Mutating a minibinder against a Pseudoalteromonas DUF4468 protein

The target was a DUF4468 domain-containing protein from Pseudoalteromonas.

Target sequence: MQKWIIMCLALFSATVIANEPNTLFTINWVELNKQNKPKTRTLSEKGGRFQIVNMADSSIRTIHMNKKIKQVYLKAGNYCYSSVFISQSQRAPIANPICFTISKEQVNIIGTFVIGSRVTTKGAYALIVDIKQNYNEIAQAANQPNAKPVPLFKPEN

Starting minibinder sequence: MSSSSSSGKNRLDGFPFAIPKSDIKKFLENGSSSFLESLPPEVREFLEKYKGNKDFEKFLKDFIKFLDS

Predicted structure:
Amino acid sequence: MQKWIIMCLALFSATVIANEPNTLFTINWVELNKQNKPKTRTLSEKGGRFQIVNMADSSIRTIHMNKKIKQVYLKAGNYCYSSVFISQSQRAPIANPICFTISKEQVNIIGTFVIGSRVTTKGAYALIVDIKQNYNEIAQAANQPNAKPVPLFKPEN
Amino acid sequence: MSSSSSSGKNRLDGFPFAIPKSDIKKFLENGSSSFLESLPPEVREFLEKYKGNKDFEKFLKDFIKFLDS
């Protein structure tokens, strides 16, 4: 009698790993007028959004800065800032991106992602990006005194 | 044929890319032809199109100065 021999295919293991956040992102979006003076020095009300790419597998992650310091989990490895969203529908790729290394078993501080853009009647353009290496300020604001700065680099290959 | 590669409605609605501060400095110094060759072709064409444009270069210089202050 072969009564519904169900191989228990509990191979379905929901291995959704909810790792603790290990990486601190911060942003400073500066919108400049025609005289190159800032109109605001804070995030826009819609928040900053940017993408990072994992260099090992080319996977893309969108970071939505819905708070001053965004904490996420990143697997150890090399990542690059790959693009900035300049409106809800427009994305500006970062030419010759800035890259960083995430180390396991620590809280990683990347520094403040600075985006300088020009304000127009249609919105803002993302023109220049930088990483401000204000690690102590970020660690203090996040109450993460043991957080470690990440190495920054340019992709070579 | 008068139509450019764009429809003309999309001339500056979004800067097509963002550039790291250090690379903008290299572009402005004119000593970085190898830098331009390292960029994606679309980015290189854009920067070459605006090379020598005084308003664009002044804007970049002033913005760099702001970031460095």

All structures and outcomes described here were computational predictions, and none came from a binding experiment.

The first variant combined S22A in the binder's first helix with F35Y in its second. S22 had only grazed target K154, and F35 had no lasting contact with the target. The variant scored about level with the starting design, which remained the incumbent. Neither new side chain engaged the target, probably explaining the small effect.

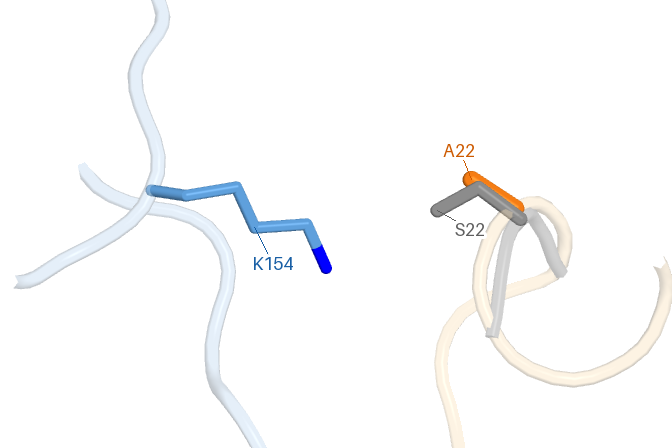
S22A near target K154, with the old side chain in gray, the new one in orange and the target residue in blue. Each close-up shows one of several predicted models, with close polar atoms joined by dashes; the description keeps to bonds found in a majority of the models.

K25E reversed a charge in the first helix, and N30T altered a loop. Neither original residue had steadily touched the target. The score was essentially unchanged, and the starting design stayed. Both replacements also lay clear of the target, where even a charge reversal seemed to matter little.

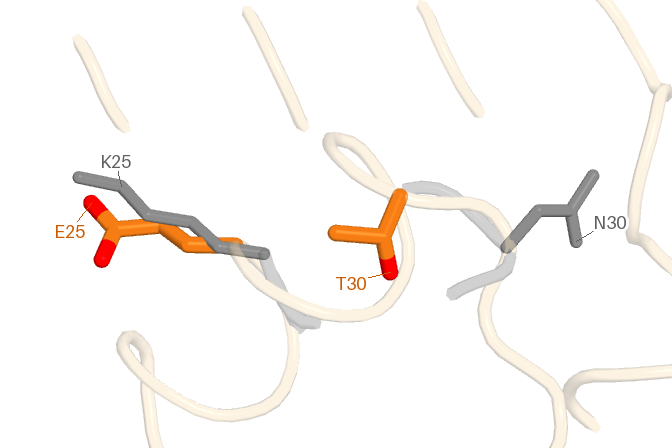
K25E and N30T, with no target residue near enough to draw.

K9D and R11L removed two positive charges from the binder's N-terminal loop, neither with a regular partner on the target. This variant was superior by the score and became the incumbent. The pose shifted, with D9 just reaching target K34, R118 and T120. Binder K21 gained packing against target I128 and binder F63 against target S117, although binder D62 lost its hydrogen bond to target N36. A less positive loop plausibly suited this basic patch, but the two mutations' contributions could not be separated.

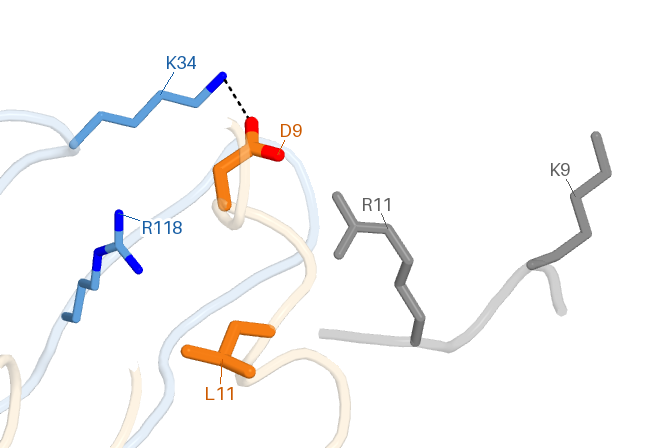
K9D and R11L with target K34 and R118, the old binder superimposed on the new pose.

Next, D13E lengthened a loop residue that had formed a salt bridge with target K122, while P20R replaced a strand proline nestled against target I94, I98 and V129. The pair scored below the incumbent. E13 touched target K122 without the salt bridge. R20 hydrogen-bonded to the target backbone at N96 and P97, but brought its positive charge close to target K154, which lost its salt bridge to binder D23. The disrupted charge pairs may have outweighed the new hydrogen bonds.

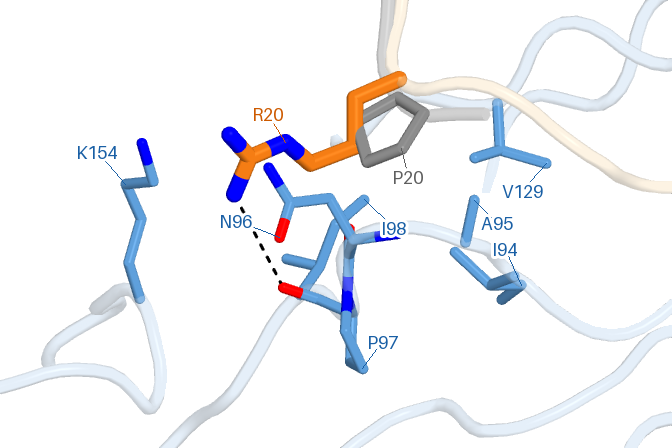
P20R among target I94, A95, N96, P97, I98, V129 and K154.

D13E was then paired with F17E, at a loop position where phenylalanine had rested on target P93. Together they were predicted to destabilize the complex. E17 lay against target P93 and A95 and hydrogen-bonded to the latter's backbone, but E13 no longer held target K122. That missing salt bridge, shared with the previous variant, was a likely cost.

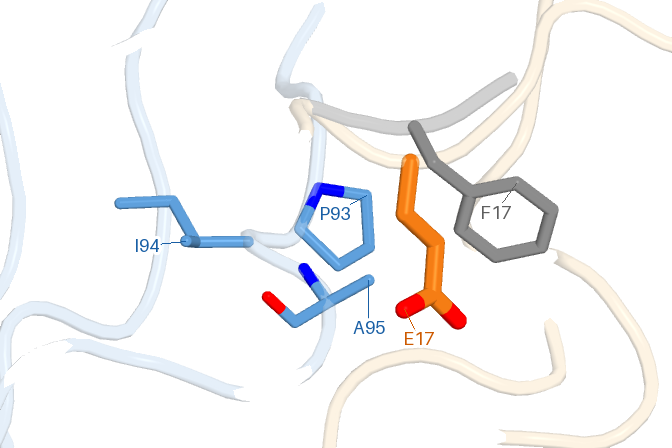
F17E beside target P93, I94 and A95.

L12V shortened a loop side chain lying on target A126, and I19G removed the side chain of a strand residue whose backbone paired with target L127 and V129. The variant scored far below the incumbent. G19 kept the backbone hydrogen bonds, but V12 lost touch with the target and binder P20 came off target V129. Flexible glycine favors strands much less than isoleucine does, so a looser strand may have compounded the lost packing.

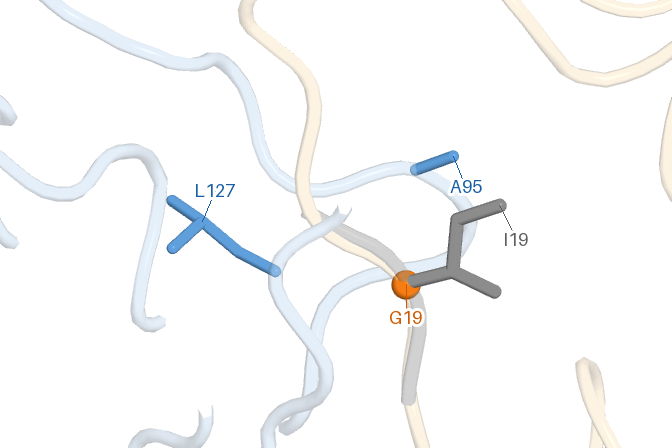
I19G with target A95 and L127.

Another variant joined I19G to D9R, reversing the charge that had skimmed target K34, R118 and T120. It was greatly inferior by the score. R9 found no steady partner, and although G19 again preserved the backbone pairing, binder P20 lost target I94 and V129. Two large losses sharing I19G suggested that isoleucine supported the strand, though arginine near a basic patch could also have hurt.

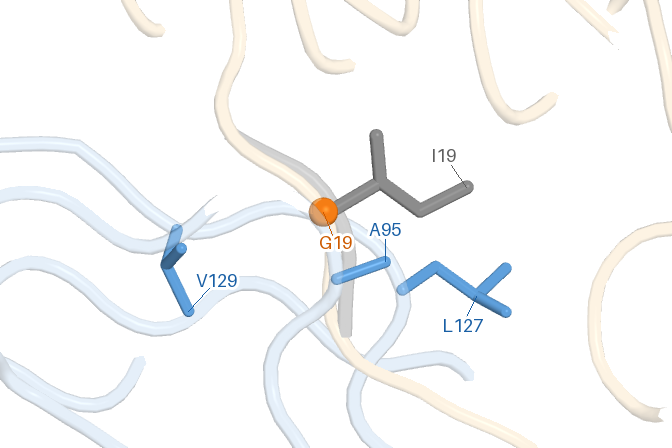
I19G with target A95, L127 and V129.

G14D and N53T changed two loops. G14 had brushed target Y125, while N53 had no persistent contact. The predicted stability of the complex was about the same, so the incumbent stayed. Neither new residue settled against the target, consistent with both being peripheral.

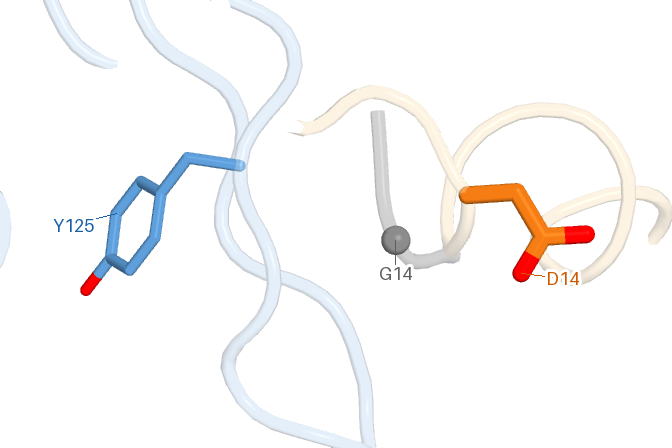
G14D near target Y125.

K21Y and F63W altered the first and fourth helices. K21 had packed against target I128 and D130, formed a salt bridge with the latter and paired its backbone with target V129. F63 had covered target L32, G116, S117 and I128. The mutations were predicted to destabilize the complex severely. Y21 kept the backbone bond but lost the salt bridge. W63 retained the old contacts and reached target V30, while binder L67 came away from target I128. Either the missing charge or crowding by the larger ring could have been responsible.

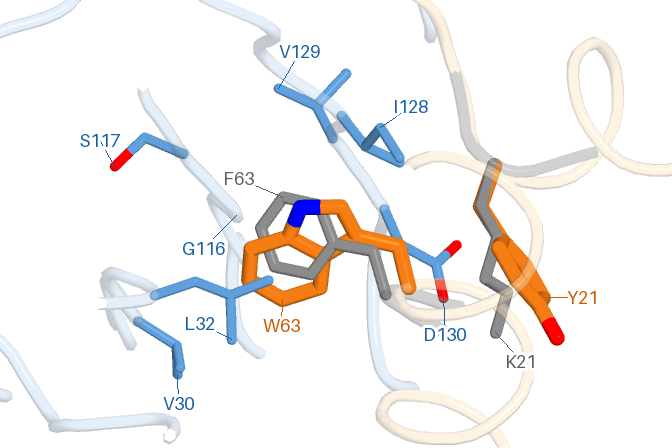
F63W and K21Y with target V30, L32, G116, S117, I128, V129 and D130.

D13F and K21P replaced the binder's salt-bridge partners for target K122 and D130, respectively. This variant fell far below the incumbent in score. It could not be placed reliably on the target, so no contacts were available to explain the result. Both charges were gone, however, and proline lacks the amide hydrogen that position 21 probably needed to bond with target V129.

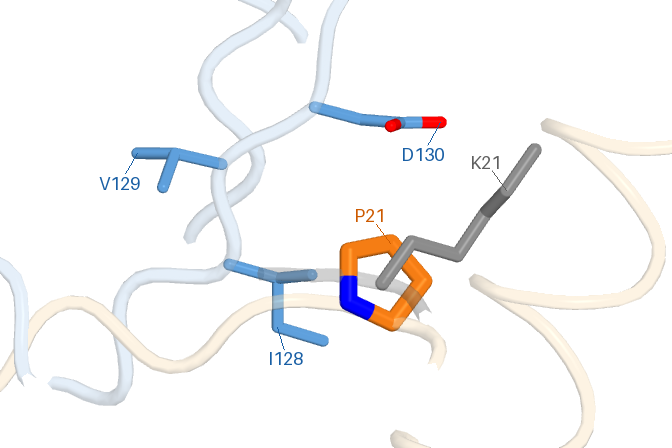
K21P with target I128, V129 and D130.

L12F enlarged the loop residue resting on target A126, and F17E again replaced the ring on target P93. The combination scored above the incumbent and took its place, carrying K9D and R11L forward too. F12 spanned target T120 and A126, while E17 packed against target P93 and A95 and hydrogen-bonded to the latter's backbone. Binder F15 gained a backbone bond to target Y125 and contact with target I128, and binder P20 reached target A95. The loop appeared better seated. F17E had lost alongside D13E, so its companion mutation mattered, but neither change here was tested alone.

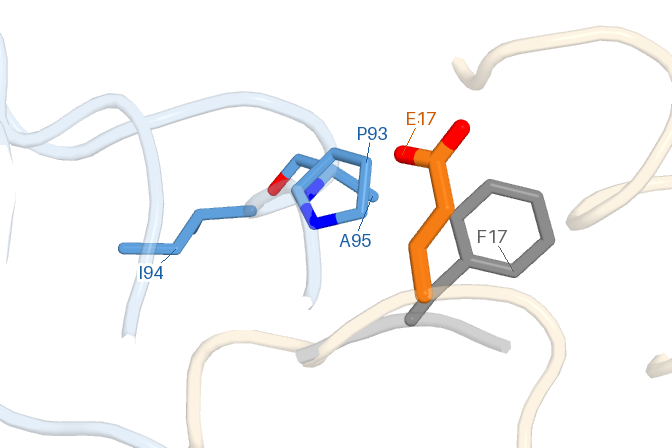
F17E against target P93, I94 and A95.

E17I exchanged that hydrogen-bonding glutamate for a branched hydrophobic residue, and L39S changed a loop residue in glancing contact with target N96. By the score, the result was far inferior. I17 only skimmed target A92, P93, A95 and L127, and S39 made no lasting contact. Binder F12, F15 and P20 lost their newly gained packing, suggesting that the glutamate had helped position the loop.

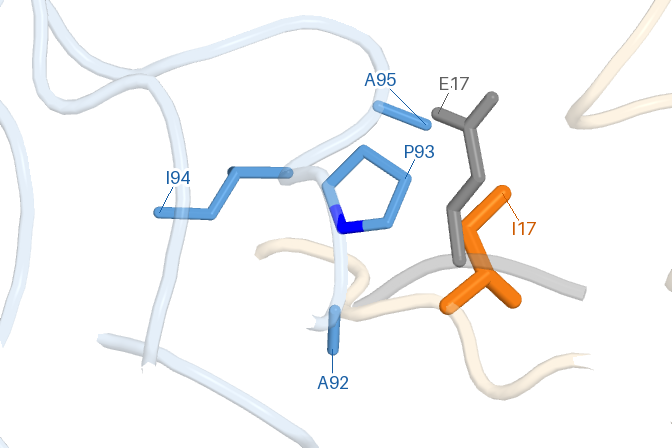
E17I near target A92, P93, I94 and A95.

K21F put a ring in place of the lysine paired with target D130, while F63H changed the residue covering target L32, G116, S117, A126 and I128. A large destabilization was predicted. F21 kept its backbone bond but could not form the salt bridge, and H63 reached only target L32, G116 and I128. Target R118 also traded a salt bridge with binder D9 for one with binder D55. Lost charge at 21 and a more polar ring on a largely hydrophobic surface were both plausible causes.

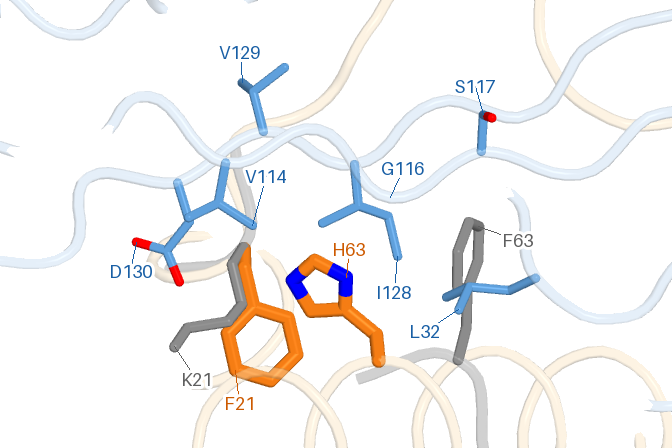
F63H and K21F with target L32, V114, G116, S117, I128, V129 and D130.

P20S and K21P moved the proline one step along the binder. P20 had sat against target I94, A95 and I98, and K21 had engaged target I128, V129 and D130. The variant scored far lower than the incumbent and yielded no dependable model of the complex. As before, proline at 21 presumably disrupted both backbone pairing and charge pairing, leaving the serine's role unknown.

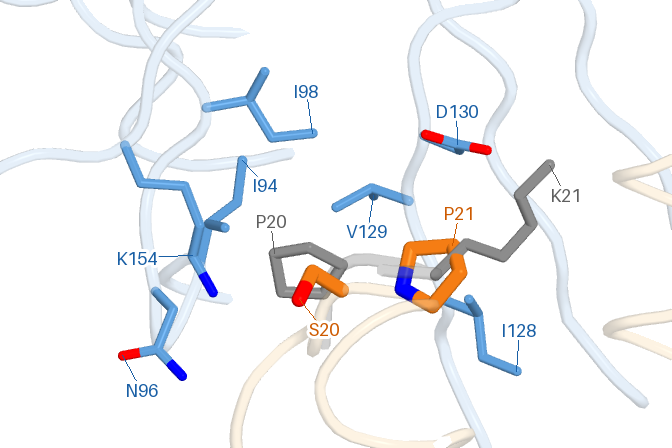
P20S and K21P with target I94, N96, I98, I128, V129, D130 and K154.

D9K and E17F restored two starting residues. In the incumbent, D9 had a salt bridge to target R118 and E17 a hydrogen bond to target A95. The reversions were predicted to destabilize the complex greatly. K9 had no steady partner, and F17 touched only target P93. Binder D13 also lost its salt bridge, and binder F15 its backbone bond to target Y125, hinting that the loop's contacts depended on one another.

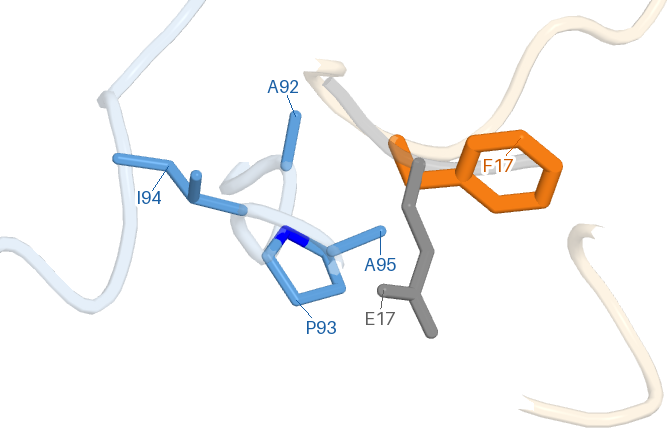
E17F beside target A92, P93, I94 and A95.

D13F replaced the partner of target K122, and F66Y added a hydroxyl to a fourth-helix ring lying on target L32, N36 and P38. This pair was much inferior by the score. F13 leaned on target K122 and A124 with no charge to offer, Y66 contacted target V30 and P38, and binder F12 left target T120. The loss matched the other variants lacking D13, though the tyrosine may have contributed.

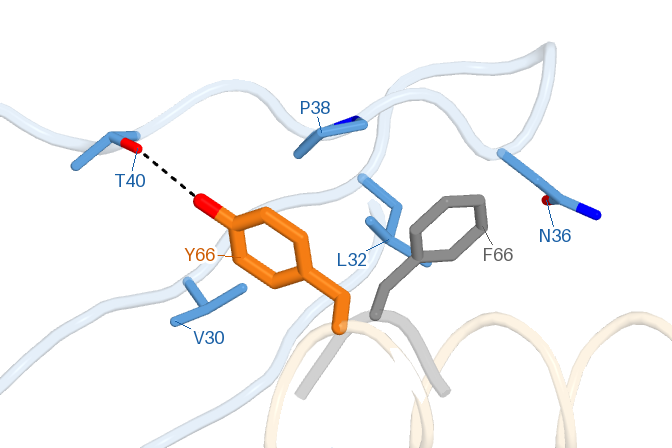
F66Y with target V30, L32, N36, P38 and T40.

F66Y was also combined with K21P, changing both the ring on target P38 and the lysine bonded to target V129 and D130. The variant scored far beneath the incumbent, and its placement on the target was uncertain. Proline was the likelier cause, since every variant carrying K21P had behaved this way, whereas the other F66Y variant had kept a defined pose.

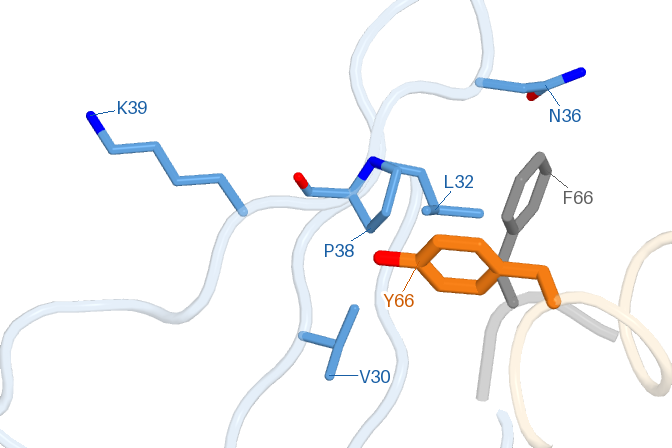
F66Y with target V30, L32, N36, P38 and K39, the variant superimposed on the earlier design's pose.

K21G removed the side chain that met target I128 and D130, and F66L put a smaller residue in place of the ring on target L32, N36 and P38. These mutations were predicted to destabilize the complex sharply. The binder shifted, leaving G21 without steady contact and L66 against target N28, V30 and V114. Binder S69 gained a hydrogen bond to target K132, but binder D9 lost its salt bridge and binder E17 its hydrogen bond. Losing the anchor at 21 may have let the binder slide.

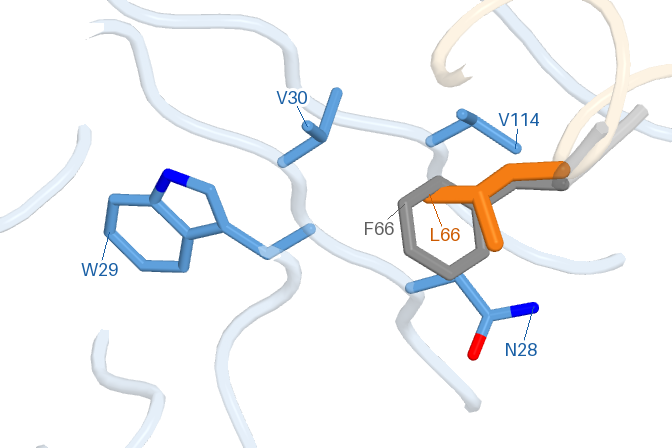
F66L with target N28, W29, V30 and V114, the old binder superimposed on the new pose.

The best design overall carried K9D, R11L, L12F and F17E. It scored far above the start, and its interface was predicted with confidence.

Final sequence: MSSSSSSGDNLFDGFPEAIPKSDIKKFLENGSSSFLESLPPEVREFLEKYKGNKDFEKFLKDFIKFLDS

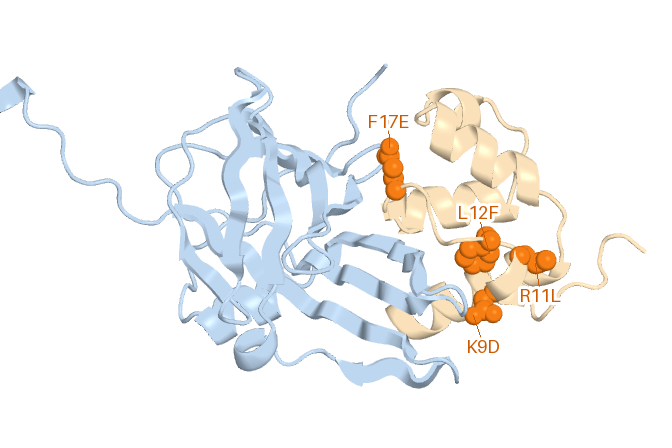
The whole final complex, with the target in pale blue, the binder in pale orange and side chains that differ from the start as orange spheres.

The predictions favored a binder whose backbone paired with the target through A18, I19 and K21, with a strand-forming side chain at 19 and proline at 20 against target I94, A95 and I98. Beside this, they favored phenylalanines at binder positions 63 and 66, covering the surface around target L32, P38 and I128. In the binder's loop, the preferred combination was a large aromatic at 12, the retained F15 and a hydrogen-bonding glutamate at 17. Complementary charges completed the modelled site, with binder D9, D13 and D23 facing target R118, K122 and K154, and binder K21 facing target D130.

Because mutations came in pairs, these individual preferences remained inferences. Within that limit, the predictions argued against glycine at binder position 19, positive charge at 9 or 20, and replacing D13, even with glutamate. They most consistently disfavored giving up K21, especially for proline.